# Nanobody changes against Actinomycetes glutaredoxin 2

Target, glutaredoxin 2 from Actinomycetes: MKATLGITLIGRQGCHLCEEAQNILAGVIARFAAENPLIEYVIDDVDVDSDLELRDKYSDEVPVLLINGQQVAFLKFDADRIYSRLGDFAKN

Starting nanobody, numbered sequentially along the chain: QVQLVESGGGLVQPGGSLRLSCAASGSTISSALMGWYRQAPGKQRELVAHIISSGTTEYADSVKGRFTISRDNAKNTVYLQMNSLKPEDTAVYYCNEGPRFTGGGKRYRGREYFSWGQGTQVTVSS

Modelled complex:
């Protein structure tokens, strides 16, 4: 039985904080996946402006990171904290 | 289709140096997270170094001050300069392109978010 992590990054094109978060998240996922090879991932890169409900909920908070549907970070991302949270969700 | 080809490995004495190269095709590395990982026999693959599109680098504690990751965007190639090599650095070294986020509504699954080369052997031994 394989664990699957759902990772969702909600952002906006041209957003400086979103670009920074994209880079941080890419590095964290790459490191986590290399060190945890039995875990499978579904990664969604979501445009906050693609849906009115998304825009209403998240527009002022982007970038937003969800793991398995739970918000774990927004605006400024911390690589070590996100790595730790990936580990928490992978145990479940 | 992204292809990554590592080269530059070999046998070297402790204290020696090697420079690894990773030539990429099918992808433009200037906008990607690129990394070096290594795997010793019987161990899990571990991070050695990352370089992001802005040029910011990150290193594993065990290699800080000895290894340097760099890239040449014109040659679409990533390098790992390895100095002061120790027997514990013995491993197969892999180049990696990580997932790319653009905010454009794309979904990545399993193997789509990683591209790996075939690896190059580095052996540090007397």
């Amino acid at each position: 039985m394989k664990a699957t992590l759902g990772i969702t990054l909600i952002g906006r094109q041209g957003c400086h904080l979103c670009e920074e978060a994209q880079n941080i998240l890419a590095g964290v996922i790459a490191r986590f996946a290399a060190e945890n090879p039995l875990i499978e991932y579904v990664i969604d890169d979501v445009d906050v402006d693609s849906d009115l409900e998304l825009r209403d909920k998240y527009s002022d908070e982007v970038p937003v990171l969800l793991i398995n549907g739970q918000q774990v970070a927004f605006l400024k991302f911390d690589a070590d904290r996100i790595y730790s949270r990936l580990g928490d969700f992978a145990k479940n | 289709q992204v292809q990554l080809v590592e080269s530059g490995g070999g046998l070297v004495q402790p204290g020696g140096s090697l420079r690894l190269s990773c030539a990429a095709s099918g992808s433009t590395i200037s906008s990607a997270l690129m990394g070096w990982y290594r795997q010793a026999p019987g161990k899990q693959r571990e991070l050695v170094a990352h370089i992001i599109s802005s040029g910011t680098t990150e290193y594993a504690d065990s290699v800080k001050g000895r290894f340097t990751i760099s890239r040449d965007n014109a040659k679409n190639t990533v390098y790992l300069q390895m100095n002061s090599l120790k027997p514990e650095d013995t491993a197969v070294y892999y180049c990696n392109e990580g997932p790319r986020f653009t905010g454009g509504g794309k979904r990545y699954r399993g193997r789509e978010y990683f591209s790996w080369g075939q690896g190059t052997q580095v052996t540090v031994s007397s």

All structures and binding outcomes here were computed, and none has experimental support.

## CDR2 and its surroundings

Trial 1 changed the binder's Ser53 to Ile and Lys106 to Gln, and predicted binding was essentially unaffected. Position 53, in CDR2, had no stable contact in either form. Position 106, in CDR3, kept its backbone hydrogen bond to the target's Asp45, a bond that needs no particular side chain. The starting design remained the baseline.

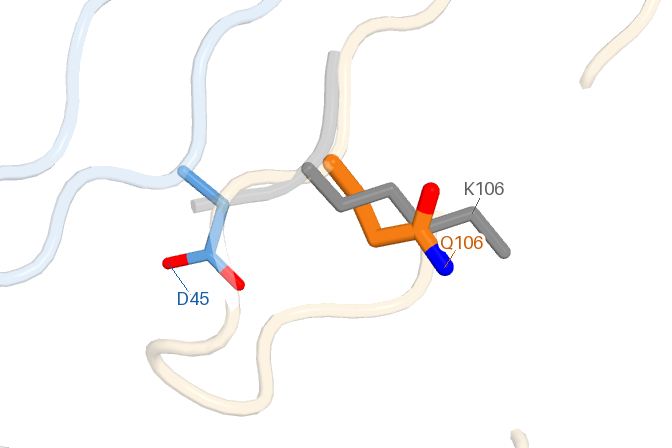
Lys106 to Gln beside the target's Asp45, with the old side chain gray, the new one orange and target residues blue. Here and below, any dashes link polar atoms that lie close in one sampled model; some don't hold up in repeat predictions, and the text doesn't count them.

Trial 2 changed Ile52 to Phe and Arg111 to Asn, giving, by the model's reckoning, a far stronger binder. Ile52 had rested against the target's Asn23, and Phe52 also reached Gly27, where the absence of a side chain leaves room for a ring. CDR3 position 111 made no lasting contact before or after. The ring was the likelier cause, though neither change was tested alone. This variant became the baseline.

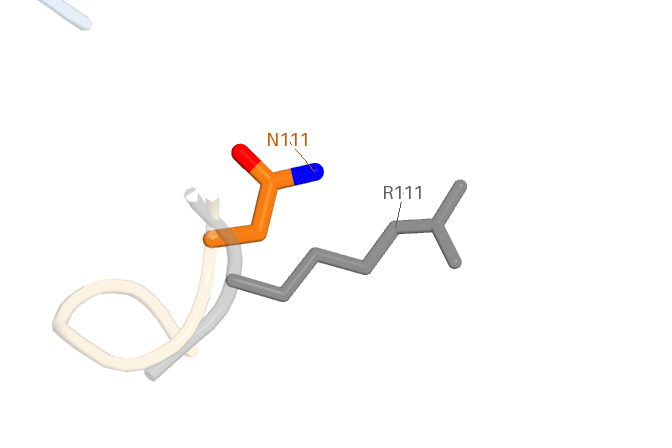
Arg111 to Asn, with no target residue near enough to be drawn.

Trial 3 changed His50 to Leu, and estimated affinity fell below the baseline's. Both residues lay against the target's Gly27, but the binder's framework Tyr37 lost its hydrogen bond and packing with the target's Arg31. The branched leucine may have disturbed that neighbouring contact, and His50 stayed.

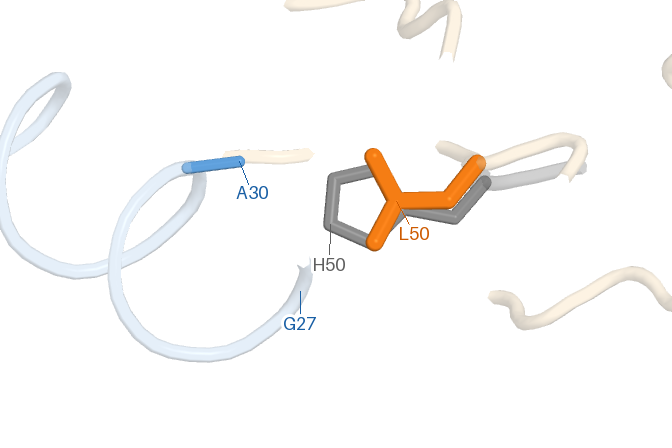
His50 to Leu near the target's Gly27 and Ala30.

## CDR3 and the target's strand edge

In trial 4, upon changing Gly98 to Arg, Gly103 to Glu and Tyr108 to Gly, the complex was predicted to form far less readily. No reliable pose emerged. Gly98 had grazed the target's Ala30, while the backbones of Gly103 and Tyr108 had bonded to its Asp45 and Ile43. Crowding, charge repulsion and a looser strand were all possible causes, and the changes were dropped.

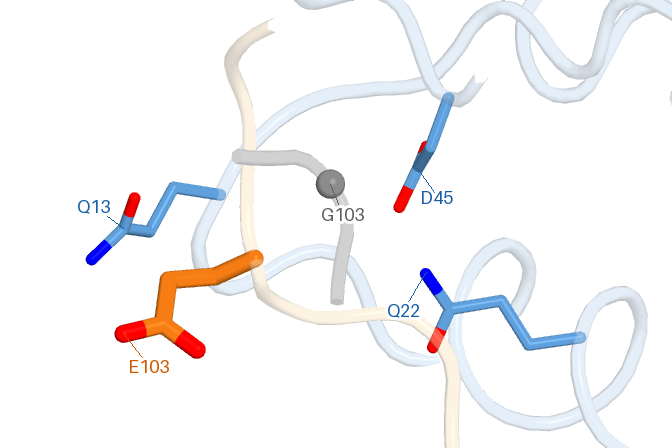
Gly103 to Glu among the target's Gln13, Gln22 and Asp45.

Trial 5 changed Lys106 to Leu, and the modelled complex held about as tightly as the baseline. As with glutamine, the backbone bond to the target's Asp45 survived, suggesting that lysine's charge contributed little. The baseline stood.

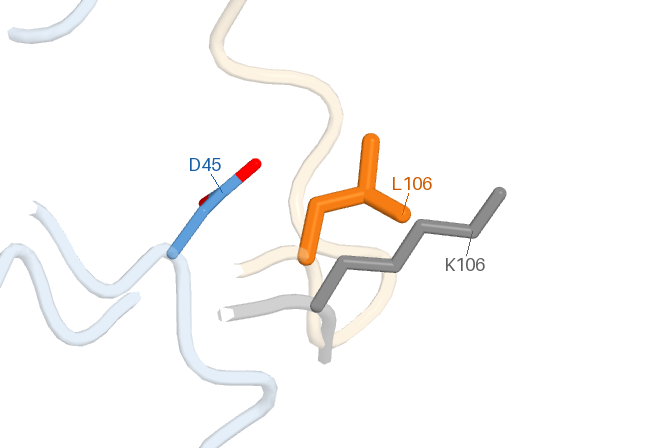
Lys106 to Leu beside the target's Asp45.

Trial 6 changed Pro99 to Val, Phe101 to Val and Gly105 to Pro, which on this prediction made binding far weaker. The variant could not be placed with confidence and was discarded. Pro99 had covered the target's Ala26, Ile29 and Ala30. Phe101 had sat between helix and strand, against the target's Leu9, Gln22, Leu25, Ala26, Ile29, Ile43 and Asp45. Valine probably underfilled that largely hydrophobic pocket, and proline may have disrupted Gly105's backbone pairing with the target's Asp45.

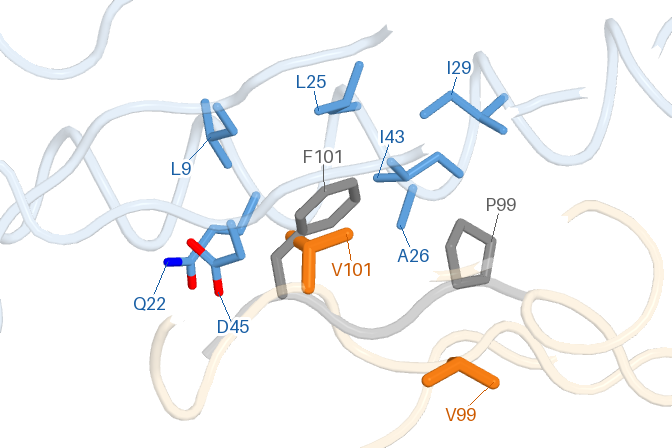
Phe101 to Val and Pro99 to Val, with target residues including Leu25, Ile29 and Ile43.

## Loops facing the helix and the pocket beside it

Trial 7 changed Ser53 to Thr, and computed binding was about the same. Both residues only brushed the target's Asn23, so the extra methyl group apparently found nothing to grip. Ser53 stayed.

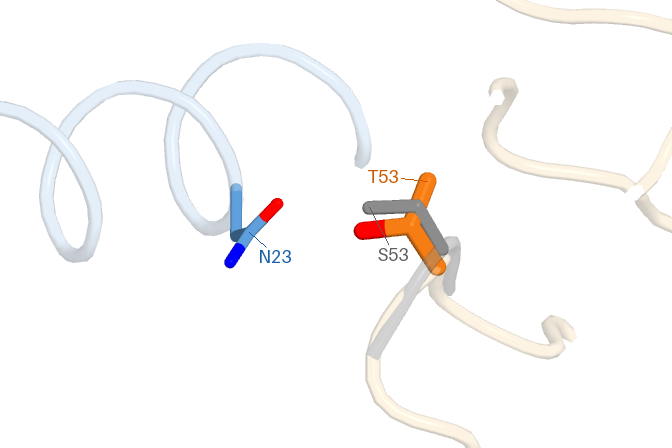
Ser53 to Thr near the target's Asn23.

Trial 8 changed Leu33 to Ile and Phe101 to Ser, and the model judged the variant a far weaker binder. It had no dependable pose and was set aside. Leu33, in CDR1, had touched the target's Ala26, and isoleucine was a conservative replacement. Putting a small polar serine in place of the pocket-filling ring was the more plausible cause.

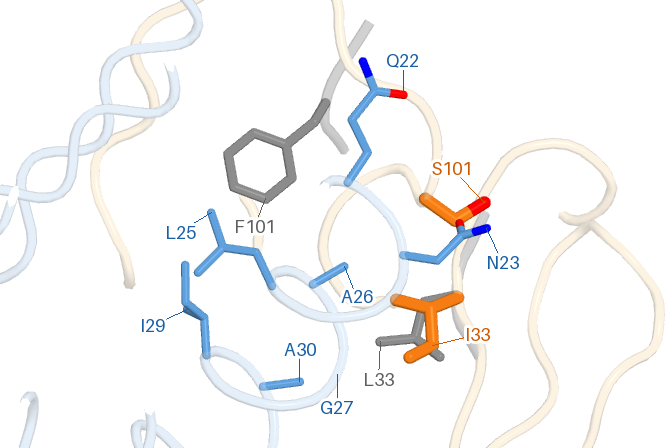
Phe101 to Ser and Leu33 to Ile, laid onto the earlier pose, with target residues including Leu25, Ala26 and Ile29.

Trial 9 changed Phe101 to Asn, Thr102 to Asp and Arg109 to Leu, and estimated affinity was lower than the baseline's. Asn101 left the pocket and skimmed the target's Cys18, Glu19 and Gln22. Asp102 lost threonine's backbone bond to the target's Asp45, while position 109 stayed marginal. The binder shifted, bringing its Tyr113 and Phe114 onto the target's Ala26 and loosening its framework from Arg31. This was consistent with Phe101 anchoring the pose, and nothing was kept.

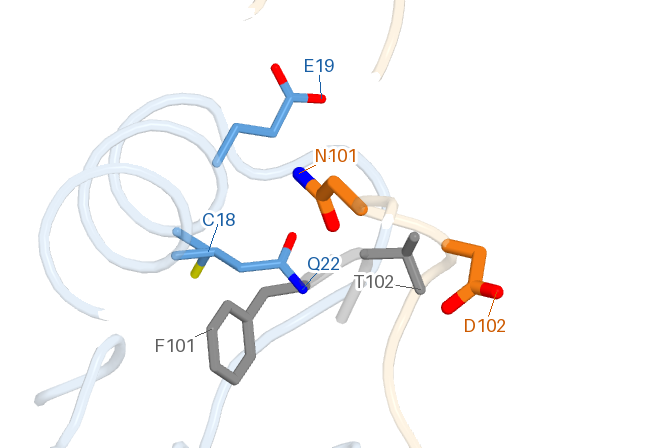
Phe101 to Asn and Thr102 to Asp, with the old binder laid onto the new pose, near the target's Cys18, Glu19 and Gln22.

In trial 10, with Leu33 changed to Asn, Arg107 to Tyr and Phe114 to Gln, the modelled complex formed far less readily. Asn33 still met the target's Ala26. Tyr107 lay against the target's Val42 and Asp44 but could not replace arginine's salt bridge to Asp44. Gln114 gave up phenylalanine's packing on the target's Ile29, Ala33 and Tyr41. Either loss could have mattered, and the baseline was retained.

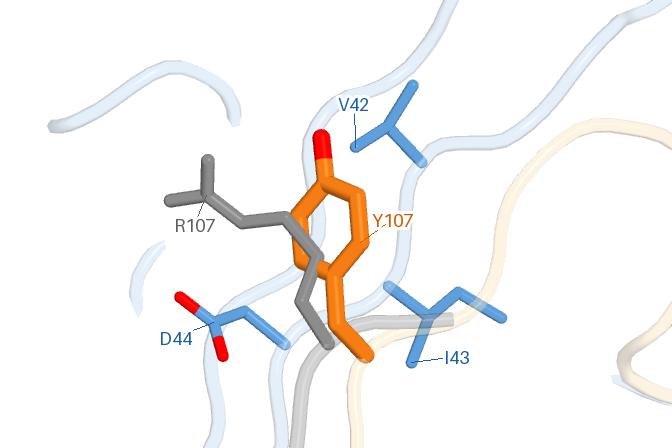
Arg107 to Tyr beside the target's Val42, Ile43 and Asp44.

Trial 11 changed Gly98 to Leu, and the complex was predicted to hold less tightly than the baseline. Where glycine had scarcely reached the target's Ala30, leucine pressed on Ala26 and Ala30. However, the binder's Pro99 came away from the target's Ala26 and Ile29, and its Phe52 from Gly27. The added bulk seemed to wedge its neighbours off the helix, so Gly98 stayed.

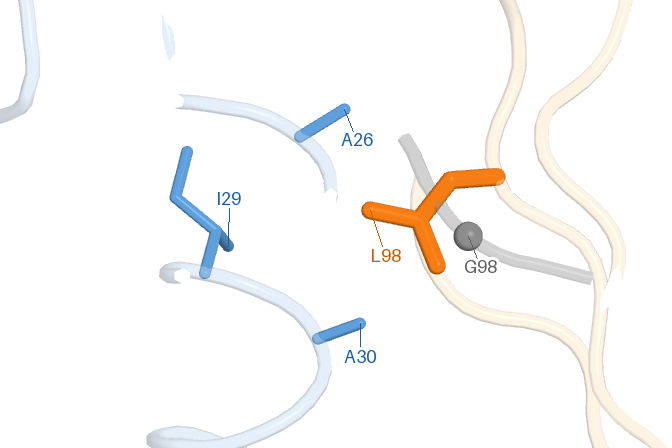
Gly98 to Leu against the target's Ala26, Ile29 and Ala30.

Trial 12 changed Leu33 to Val, Lys106 to Leu and Phe114 to Met, which on this prediction strengthened binding. Val33 added the target's Asn23 to the existing Ala26 contact, and Leu106 kept its backbone bond. Met114 settled on the target's Ala30 instead of Ile29, Ala33 and Tyr41. The binder's Ser53 gained hydrogen bonds to the target's Asn23, although Phe52 left Gly27. Since Leu106 had been neutral alone, the benefit probably came from position 33, position 114 or both. All three changes entered the baseline.

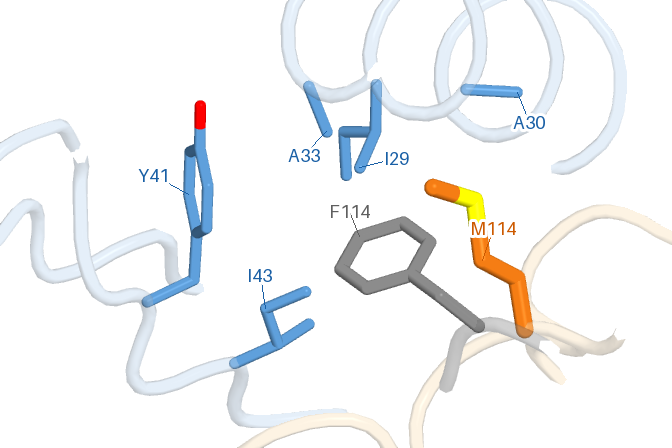
Phe114 to Met, with target residues including Ile29, Ala30 and Tyr41.

Trial 13 changed Ser53 to Pro, and predicted binding improved. Proline traded serine's hydrogen bonds with the target's Asn23 for packing against it, and the binder's framework Arg45 reached the target's Ala34. Isoleucine and threonine had brought no gain in earlier backgrounds, so proline's shape or its stiffening of CDR2 may have counted more than added carbon. Pro53 joined the baseline.

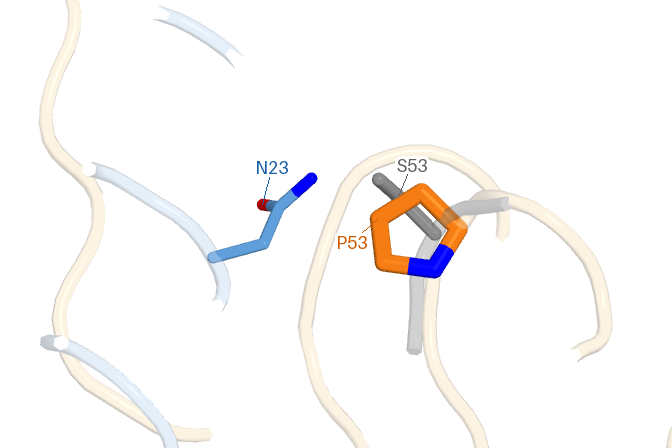
Ser53 to Pro beside the target's Asn23.

## The CDR3 turn and its partners

Trial 14 changed Gly104 to Arg, giving, by the model's reckoning, about as good a binder as the baseline. Both residues sat at the fringe of the target's Gln13 and Asp45, and arginine formed no salt bridge. The binder's Arg109 gained contact with the target's Val42 without evident benefit. Gly104 stayed.

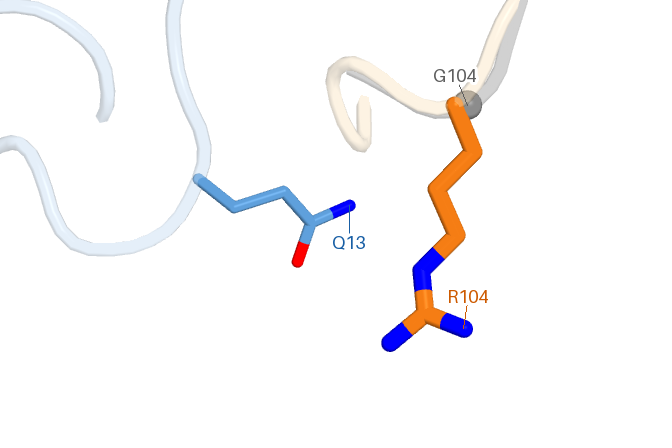
Gly104 to Arg near the target's Gln13.

Trial 15 changed Val33 to Leu, Phe52 to Ile and Arg107 to Tyr, and estimated affinity fell far below the baseline's. Ile52 still touched the target's Asn23, but Leu33 and Pro53 did not. Tyr107 lost the salt bridge to the target's Asp44 and held no stable contact, and neighbouring Leu106 lost its backbone bond. The variant was dropped. Both trials with Tyr107 fared badly, which implicated the salt bridge without isolating it.

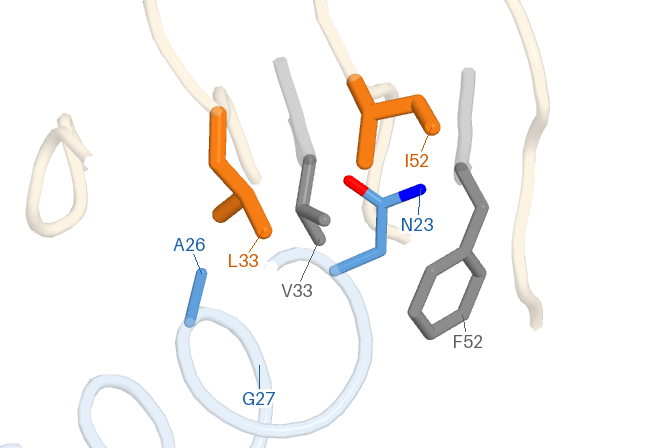
Val33 to Leu and Phe52 to Ile near the target's Asn23, Ala26 and Gly27.

In trial 16, upon changing Pro99 to Asn, Gly103 to Asp and Leu106 to Val, the complex was expected to form far less readily. Asn99 lost proline's packing on the target's Ala26 and Ile29. Asp103 placed a negative charge near the target's Asp45, where glycine had made a hydrogen bond, and position 106 lost its backbone pairing too. Repulsion plausibly helped peel the loop away, and the baseline stood.

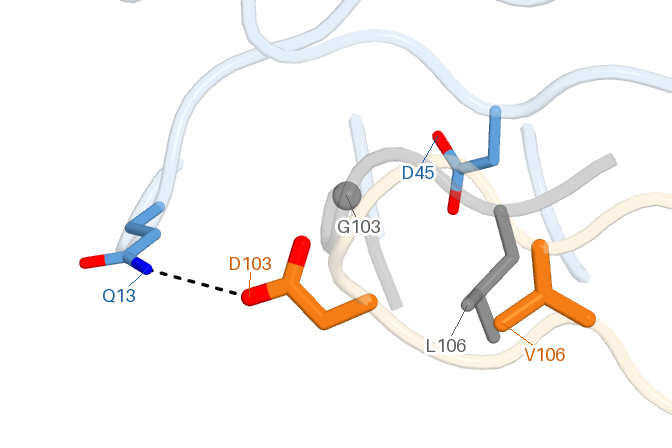
Gly103 to Asp and Leu106 to Val near the target's Gln13 and Asp45.

Trial 17 changed Gly103 to Tyr, Gly105 to Asn and Met114 to Trp, and the modelled complex held less tightly than the baseline. Positions 103 and 105 kept their bonds to the target's Asp45. Tyr103 also reached target residues including Leu9, Cys18 and Gln22, and Asn105 bonded to its Asp47 and Ser50. Trp114 moved from the target's Ala30 onto Ile29, Ala33, Tyr41 and Ile43, apparently displacing the binder's Tyr113. With so much gained, the contacts did not clearly explain the decline. The changes were not kept.

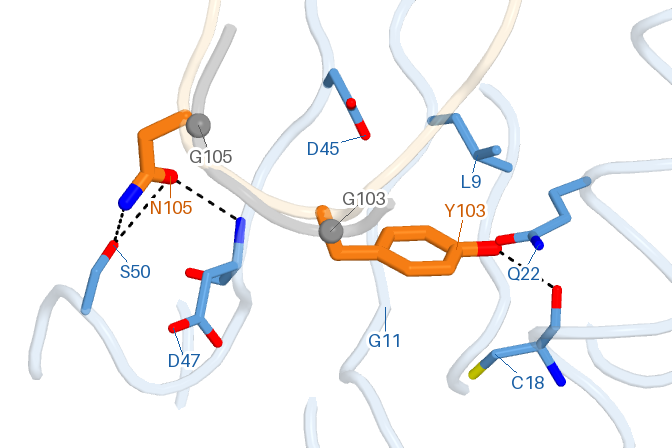
Gly103 to Tyr and Gly105 to Asn, with target residues including Cys18, Asp45 and Asp47.

## The interface as a whole

The best design came from trial 13. It carried Val33, Phe52, Pro53, Leu106, Asn111 and Met114, had a confidently modelled interface, and was predicted to bind far better than the start.

Final sequence: QVQLVESGGGLVQPGGSLRLSCAASGSTISSAVMGWYRQAPGKQRELVAHIFPSGTTEYADSVKGRFTISRDNAKNTVYLQMNSLKPEDTAVYYCNEGPRFTGGGLRYRGNEYMSWGQGTQVTVSS

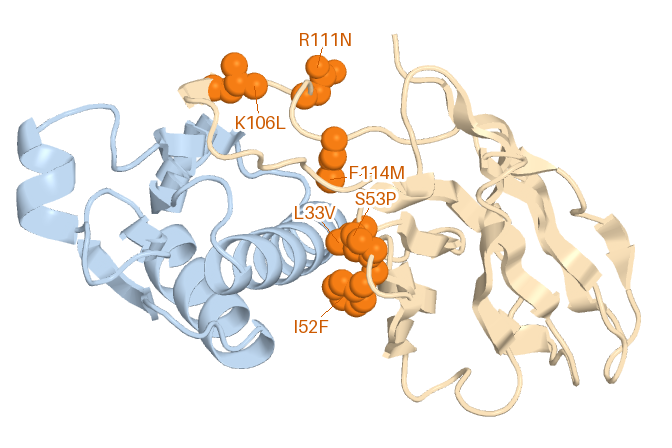
The final complex, with the target pale blue, the binder pale orange and side chains that differ from the start as orange spheres.

The predictions favored a binder that gripped the target's helix and adjacent strand together. Between them, they favored a large hydrophobic ring at binder position 101, although its replacements were never tested alone. Along the strand, they favored CDR3 backbone bonds to the target's Ile43 and Asp45, with a positive Arg107 facing its Asp44. Side chains at binder positions 104 and 106 mattered little in single changes.

On the helix, the favored surface was compact and mostly nonpolar: the binder's Val33, Phe52 and Pro53 around the target's Asn23, with Pro99, Tyr113 and Met114 farther along. The binder's His50 faced the target's Gly27, and its framework Tyr37 held the target's Arg31.

The predictions argued against bulk at binder position 98 and leucine at 50. Less directly, they argued against small or polar residues at 101, acids near the target's Asp45, and losing Arg107. Extra contacts did not pay when established neighbours were pushed aside.